Target, adenosylhomocysteinase from Saccharopolyspora shandongensis: MDHHDTVTVPDSGGVADEMAWIQRNSPLLDSYVRGLVGDGSFQGLRVAVALHIDPKTGFLATVLQDAGAEVVVGGSNPRTTRDDVVAHLRERGIETVGRRGEPVEDWRAGLLSIGDSEPDLVLDDDVELVVLMAEHQPEKLARVRSTPSNRTADTA

Starting design, a 65-residue minibinder: MKKTVKFGNNKVTVDSDGNVTLTLKDKDIEVYIYKSKRGLIIIIQSEKYAVIVMAEKMKISKFKL

The two are predicted to dock like this:
């Protein structure tokens, strides 16, 4: 077992500055975001975000949350995950799974937990979340992009 | 070797080479194609059905919406 007994807590304060810088330097994105927030386009939707967990993804997640979405975030590549971004998103109440350098089995289990949350929308740049959902949770993948389902009466 | 699933007036077939054939006759059908390192995923959605194809696995799942 790894016997480092020191736990380094990521400094999430710098992440807020990075995300603010991204917002200031992305005027087209900022304008699009304000439109989404203003009309409540994501109110009541669960949005799964399977992207590299970096300040850009962090900004996107907070935008979706501000637009009314229930956001869950996972990494599309554990080798690129920034643990300080993970910590920042969690502090904002955004469910975020993963850690830098995690084993592949932990990474895939995290993505499956996101699929189990029954997202209404999926952003997935590496397609691994979609593949895992198709393989293990196809009924939940089938509901992505559908209208709200009518739960059918208890039949056959 | 082939697997075929029918839904409404449509059908989808996948063979052992991973070829997928779609015969889509109903209106207002959406088809989404995902190419991943682990193979081709095709999702076909209509008013009444969602069909998910994993081409490399010859797996076709059909769900009523």
């Amino acid at each position: 077992m790894d016997h480092h007994d020191t736990v380094t807590v990521p400094d999430s304060g710098g992440v807020a500055d990075e995300m603010a810088w991204i917002q200031r330097n992305s005027p087209l994105l900022d304008s699009y975001v304000r439109g989404l927030v203003g009309d409540g386009s994501f109110q009541g939707l669960r949005v799964a975000v399977a992207l590299h967990i970096d300040p850009k993804t962090g900004f996107l997640a907070t935008v979706l949350q501000d637009a009314g979405a229930e956001v869950v975030v996972g990494g599309s590549n554990p080798r690129t995950t920034r643990d300080d971004v993970v910590a920042h998103l969690r502090e904002r109440g955004i469910e975020t799974v993963g850690r830098r350098g995690e084993p592949v089995e932990d990474w895939r289990a995290g993505l499956l937990s996101i699929g189990d949350s029954e997202p209404d929308l999926v952003l997935d740049d590496d397609v691994e979340l979609v593949v895992l959902m198709a393989e293990h949770q196809p009924e939940k993948l089938a509901r992505v992009r559908s209208t709200p389902s009518n739960r059918t009466a208890d039949t056959a | 070797m082939k697997k075929t699933v029918k839904f409404g007036n449509n059908k989808v077939t996948v063979d052992s080479d991973g070829n997928v054939t779609l015969t889509l006759k109903d209106k207002d059908i959406e088809v989404y194609i995902y190419k991943s390192k682990r193979g081709l995923i095709i999702i076909i959605q209509s008013e009444k059905y969602a069909v998910i194809v994993m081409a490399e696995k010859m797996k076709i799942s059909k769900f009523k919406l």

The site spans target residues 122 to 147. It runs from a strand (Val122, Asp124) through helices that mix nonpolar side chains with glutamates, and ends in a loop (Val144 to Thr147). Every structure and binding effect here is computed, not measured.

All edits are in the binder, and residues numbered above 65 always belong to the target. Each round is built on the best design so far and compared with it.

Problem 1. The starting design has no reliable placement on the target, so its strand residues Ser36 and Met54 have no defined partners. What do Ser36→Leu and Met54→Gly do?

Solution. Predicted affinity decreases, and the starting design stays. The variant has no reliable placement either, so contacts cannot explain the result.

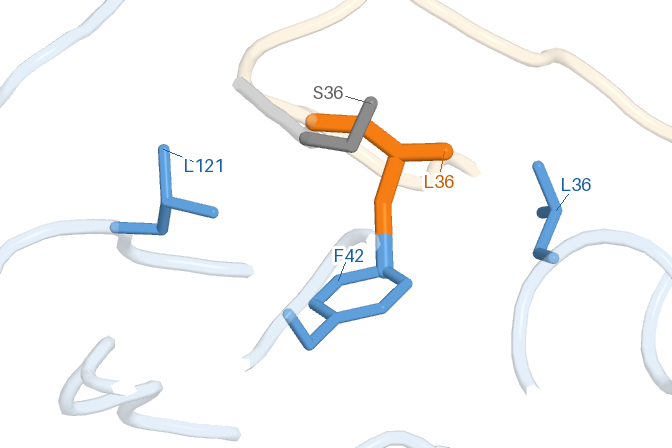
Ser36→Leu near target Leu36, Phe42 and Leu121, with the old binder laid onto the new pose (old side chain gray, new orange, target residues blue). In every panel, a dashed line is a polar contact in that particular model; a bond that most other predictions lack is treated as absent in the text.

Problem 2. Tyr32 and Gln45, on neighboring strands, also lack defined partners. How does binding respond to Tyr32→Asn and Gln45→Arg?

Solution. Computed binding goes up, and both edits are kept. The binder now docks convincingly: Asn32 hydrogen-bonds to target Ser146, and Arg45 to the backbone of Leu141, Ala142 and Val144. Arginine suits the exposed carbonyls at a helix end, though either edit could be responsible.

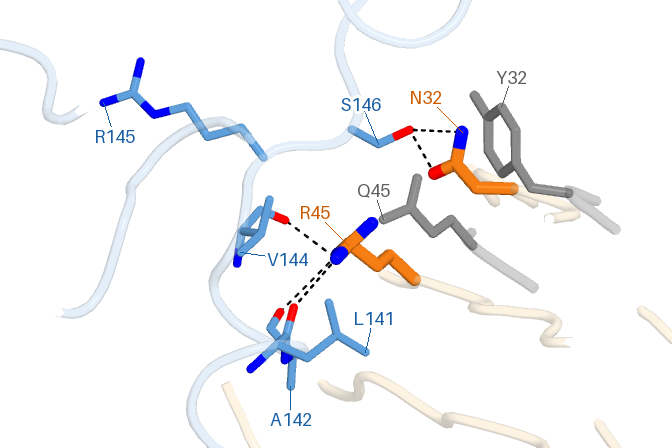
Tyr32→Asn and Gln45→Arg with target Leu141, Ala142, Val144, Arg145 and Ser146.

Problem 3. Loop residue Arg38 forms a salt bridge with target Glu128 and rests on Val131, close to the like-charged Arg108. Strand residue Ile52 lies against Pro138, Leu141 and Ala142. What follows from Arg38→Asn and Ile52→Trp?

Solution. The pair is predicted to be strongly deleterious and is dropped. Docking becomes uncertain, perhaps because asparagine cannot form the salt bridge or tryptophan is too bulky for this patch.

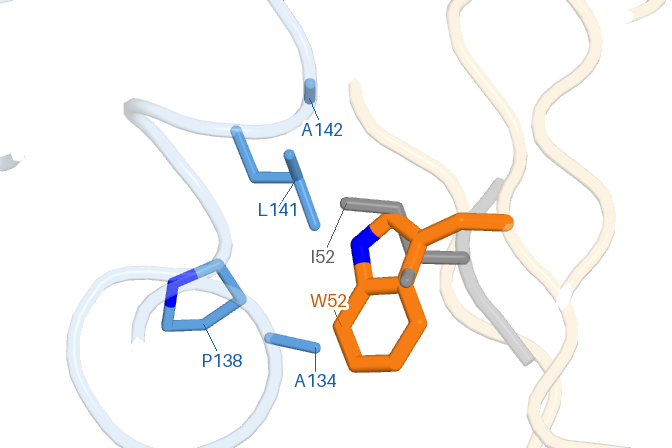
Ile52→Trp with target Ala134, Pro138, Leu141 and Ala142.

Problem 4. Strand residue Glu30 grazes target Ser146, and Lys59, on the last strand, grazes Ala134 and Glu135. What about Glu30→Lys and Lys59→His?

Solution. Predicted affinity decreases, so neither is kept. The model no longer settles on a pose. The old contacts are too light to explain this, although Lys30 might be repelled by target Arg145.

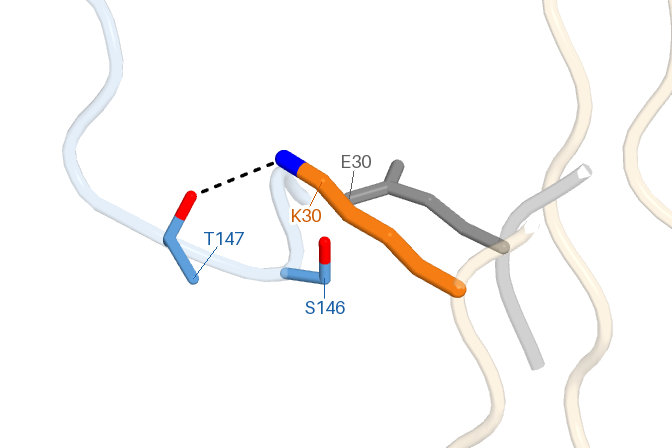
Glu30→Lys with target Ser146 and Thr147.

Problem 5. Strand residue Ile41 sits on target Val130 and Val131, while loop residue Glu56 has no consistent partner. How do Ile41→Val and Glu56→Tyr fare?

Solution. They are predicted to be beneficial and are carried forward. Val41 stays against Val130, and Tyr56 brushes Val131. Removing a negative charge near the acidic helix may help, but the two effects cannot be separated.

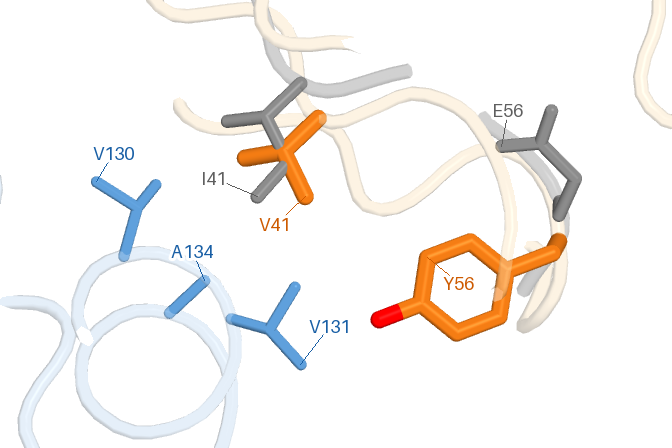
Ile41→Val and Glu56→Tyr with target Val130, Val131 and Ala134.

Problem 6. Loop residue Ile29 makes no lasting contact, and Ile52 covers target Pro138, Leu141 and Ala142. What happens with Ile29→Val and Ile52→Val?

Solution. Computed binding goes up, giving a new best design so far. Val29 remains out of contact, and Val52 rests on Ala142. Binder Glu30 gains a salt bridge with Arg145 and a hydrogen bond to the Ser146 backbone, and Asn32 packs against Ser146, while Arg45 loses its bond to Val144. A smaller residue at 52 may let the sheet sit better, which would fit the tryptophan result.

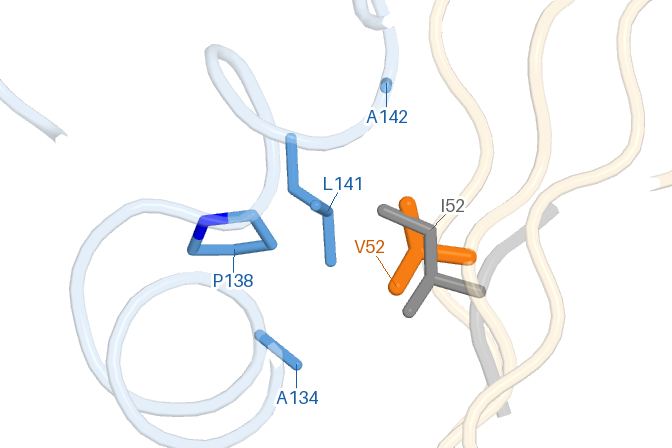
Ile52→Val with target Ala134, Pro138, Leu141 and Ala142.

Problem 7. Phe63, on the last strand, lies over target Pro138, Glu139 and Ala142. The terminal Leu65 has no regular partner. What is the effect of Phe63→Lys and Leu65→Pro?

Solution. Predicted affinity decreases sharply, and both are discarded. No dependable pose remains. Lysine probably replaces the ring's nonpolar packing poorly, and proline may disturb the chain's end.

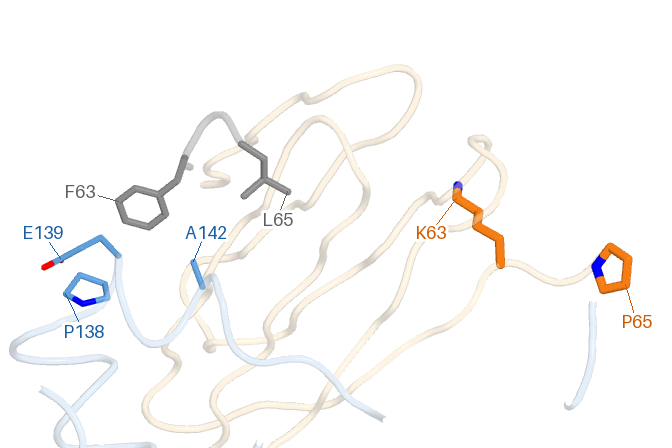
Phe63→Lys and Leu65→Pro, laid onto the earlier design's pose, with target Pro138, Glu139 and Ala142.

Problem 8. Neither strand residue Gly39 nor Leu65 touches the target consistently. What do Gly39→Ala and Leu65→Pro do?

Solution. Computed binding goes down steeply, docking is unresolved, and the pair is dropped. Contacts offer no explanation. Pro65 is shared with round 7, which makes it a suspect.

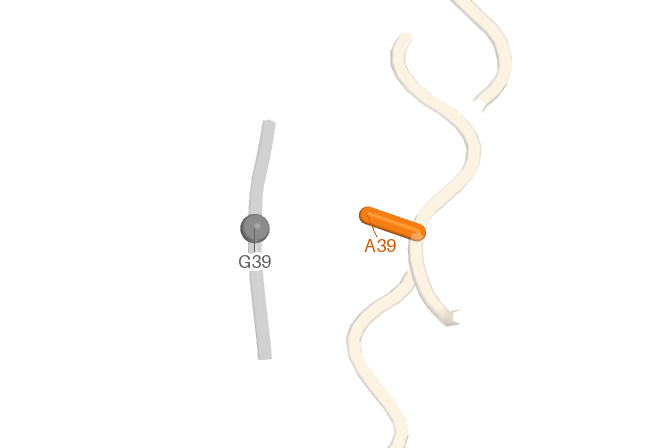
Gly39→Ala laid onto the earlier design's pose, with no target residue close enough to draw.

Problem 9. Strand residue Tyr34 leans on target Val127 and Val130, and Ser61, on the last strand, skims Pro138. How do Tyr34→Val and Ser61→Val compare?

Solution. This variant is predicted to be highly deleterious and is set aside. Its placement is uncertain, plausibly because valine cannot cover the nonpolar surface that the ring did.

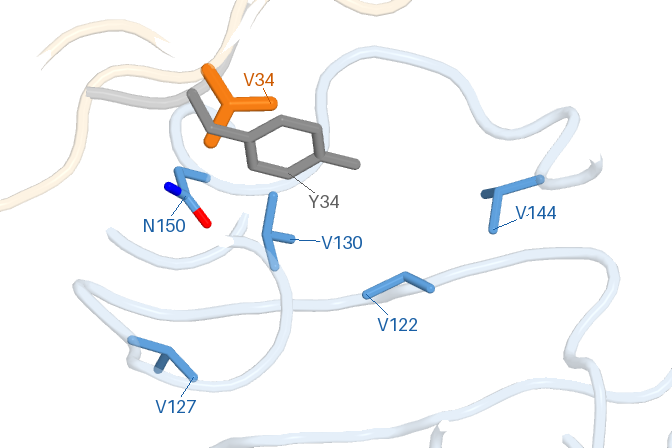
Tyr34→Val with target Val122, Val127, Val130, Val144 and Asn150.

Problem 10. Loop residue Lys37 just reaches target Glu128, and Met54 packs against Ala134 and Glu135. What comes of Lys37→Asp and Met54→Leu?

Solution. Predicted affinity decreases, and neither edit stays. Asp37 has no stable contact, while Leu54 keeps methionine's partners. Binder Tyr56 gains a hydrogen bond to Glu135, but Glu30 and Asn32 lose the contacts gained in round 6. That loss may matter, as may repulsion between Asp37 and Glu128.

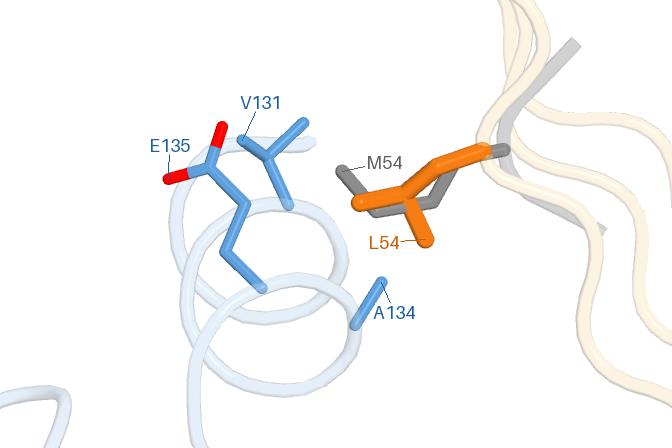
Met54→Leu with target Val131, Ala134 and Glu135.

Problem 11. Strand residue Lys35 grazes target Val127, and Val41 now sits on Val130 and Ala134. What about Lys35→Leu and Val41→Ala?

Solution. Computed binding goes down markedly, so both are dropped. The binder has no clear position. Although valine serves at 41, alanine may be too short to fill the space.

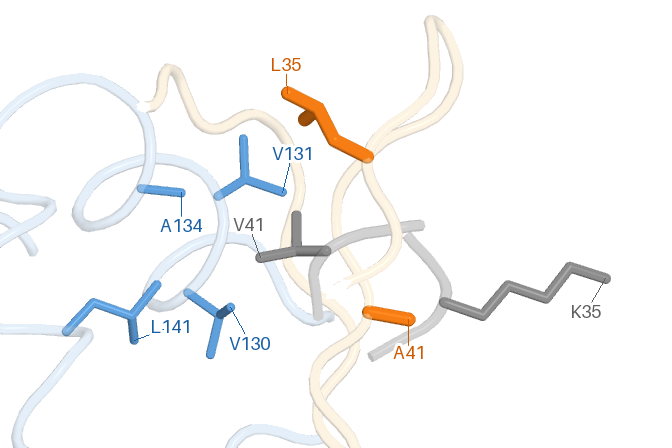
Val41→Ala and Lys35→Leu, laid onto the earlier design's pose, with target Val130, Val131, Ala134 and Leu141.

Problem 12. Strand residue Ala50 rests on target Ala142, and Met54 on Ala134 and Glu135. What do Ala50→Tyr and Met54→Leu bring?

Solution. A large decrease in predicted affinity rules them out. Tyr50 packs against Leu141 and Ala142 and hydrogen-bonds to the Leu141 backbone, and Leu54 keeps the old partners, but the binder shifts. Despite other new contacts, Glu30 and Asn32 suffer the same losses as in round 10. The shared Leu54 may be the cause, with tyrosine's bulk possibly adding to it.

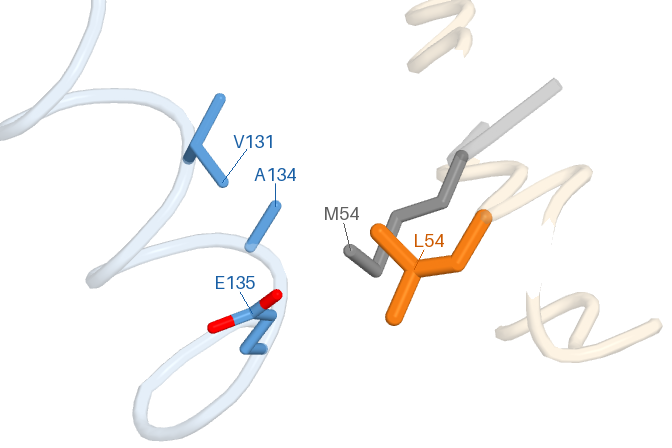
Met54→Leu with target Val131, Ala134 and Glu135.

Problem 13. Glu30 pairs with target Arg145 and hydrogen-bonds to the side chain and backbone of Ser146. Arg38 pairs with Glu128 and touches Val131. How do Glu30→Ala and Arg38→Leu fare?

Solution. They are predicted to be deleterious and are not kept. Ala30 only brushes Ser146, and Leu38 only brushes Val131. Binder Lys37 takes over the salt bridge with Glu128, apparently too little to offset the lost polar contacts.

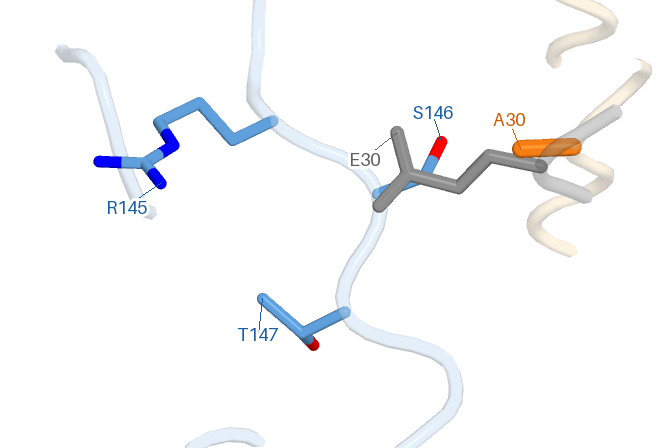
Glu30→Ala with target Arg145, Ser146 and Thr147.

Problem 14. Glu30 holds target Arg145 and Ser146, and Tyr34 covers Val127 and Val130. What follows from Glu30→Pro and Tyr34→Phe?

Solution. Computed binding goes down sharply, and the best design so far stands. Phe34 preserves the ring's packing, but Pro30 loses hold of the target. Proline lacks both the charge and a backbone NH for strand pairing, making it the likelier cause, though the missing tyrosine hydroxyl could contribute.

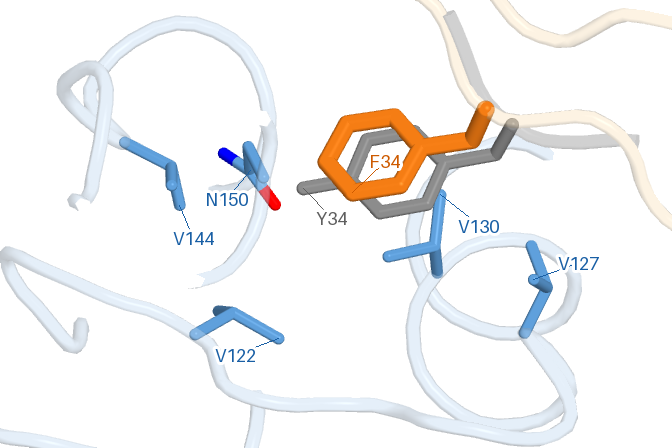
Tyr34→Phe with target Val122, Val127, Val130, Val144 and Asn150.

Problem 15. Tyr34 lies on target Val127 and Val130, and Phe63 on Pro138, Glu139 and Ala142. What happens with Tyr34→Arg and Phe63→Arg?

Solution. Predicted affinity decreases greatly, and both are rejected. No trustworthy pose emerges. Charged side chains probably suit these largely nonpolar patches poorly, consistent with round 7.

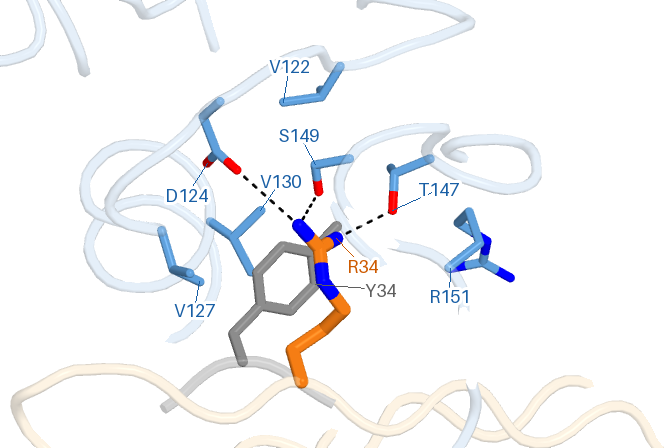
Tyr34→Arg with target Val122, Asp124, Val127, Val130, Thr147, Ser149 and Arg151.

Problem 16. Gly39 has no lasting contact, and Ser61 skims target Pro138. What is the effect of Gly39→Ala and Ser61→Thr?

Solution. The pair is predicted to be beneficial and is kept. Ala39 lightly touches Val127 and Val131, while Thr61 has no regular partner. Binder Tyr34 now packs against Val122 and Asp124 and hydrogen-bonds to the Val122 backbone. Arg38 leaves Val131 and the like-charged Arg108. These adjustments may explain the gain, and Ala39's presence here points further toward Pro65 as the trouble in round 8.

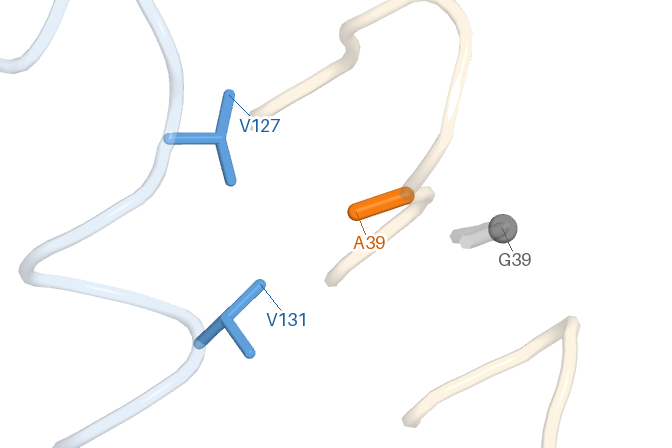
Gly39→Ala with target Val127 and Val131.

The round 16 design is the best overall, with a confidently modelled interface and far higher predicted affinity than the start. It carries Ile29→Val, Tyr32→Asn, Gly39→Ala, Ile41→Val, Gln45→Arg, Ile52→Val, Glu56→Tyr and Ser61→Thr.

Final design: MKKTVKFGNNKVTVDSDGNVTLTLKDKDVEVNIYKSKRALVIIIRSEKYAVVVMAYKMKITKFKL

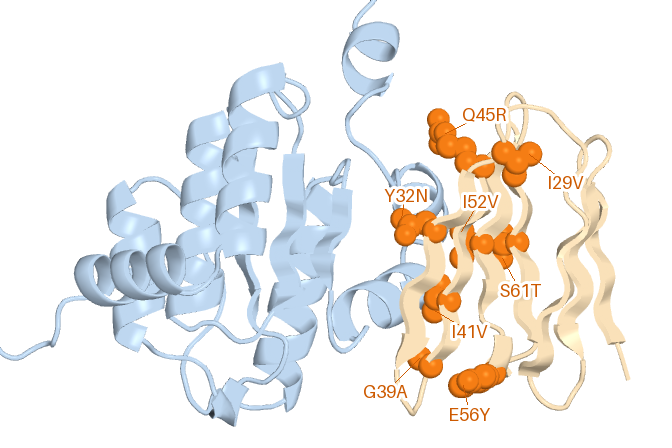
The final complex, with the target pale blue, the binder pale orange and side chains that differ from the start as orange spheres.

Against this target, the predictions favor a sheet with a nonpolar center and polar edges, though paired edits leave individual contributions uncertain. In the center, binder Val41, Ile43, Val52 and Met54 cover the helical surface from target Val130 to Ala142. Aromatic rings flank them: Tyr34 over Val127 and Val130, its hydroxyl able to reach the Val122 backbone, and Phe63 over Pro138 and Ala142.

At one edge, the models favor an acid at binder position 30 for target Arg145 and Ser146, asparagine at 32 for the same loop, and arginine at 45 for the Ala142 backbone. At the other, positive residues at 38 and 57 meet Glu128 and Glu135.

The predictions argue against bulky rings at binder positions 50 and 52, alanine at 41, leucine at 54, and proline at 30 or 65. They also disfavor giving up the charges at 30 and 38 or the rings at 34 and 63.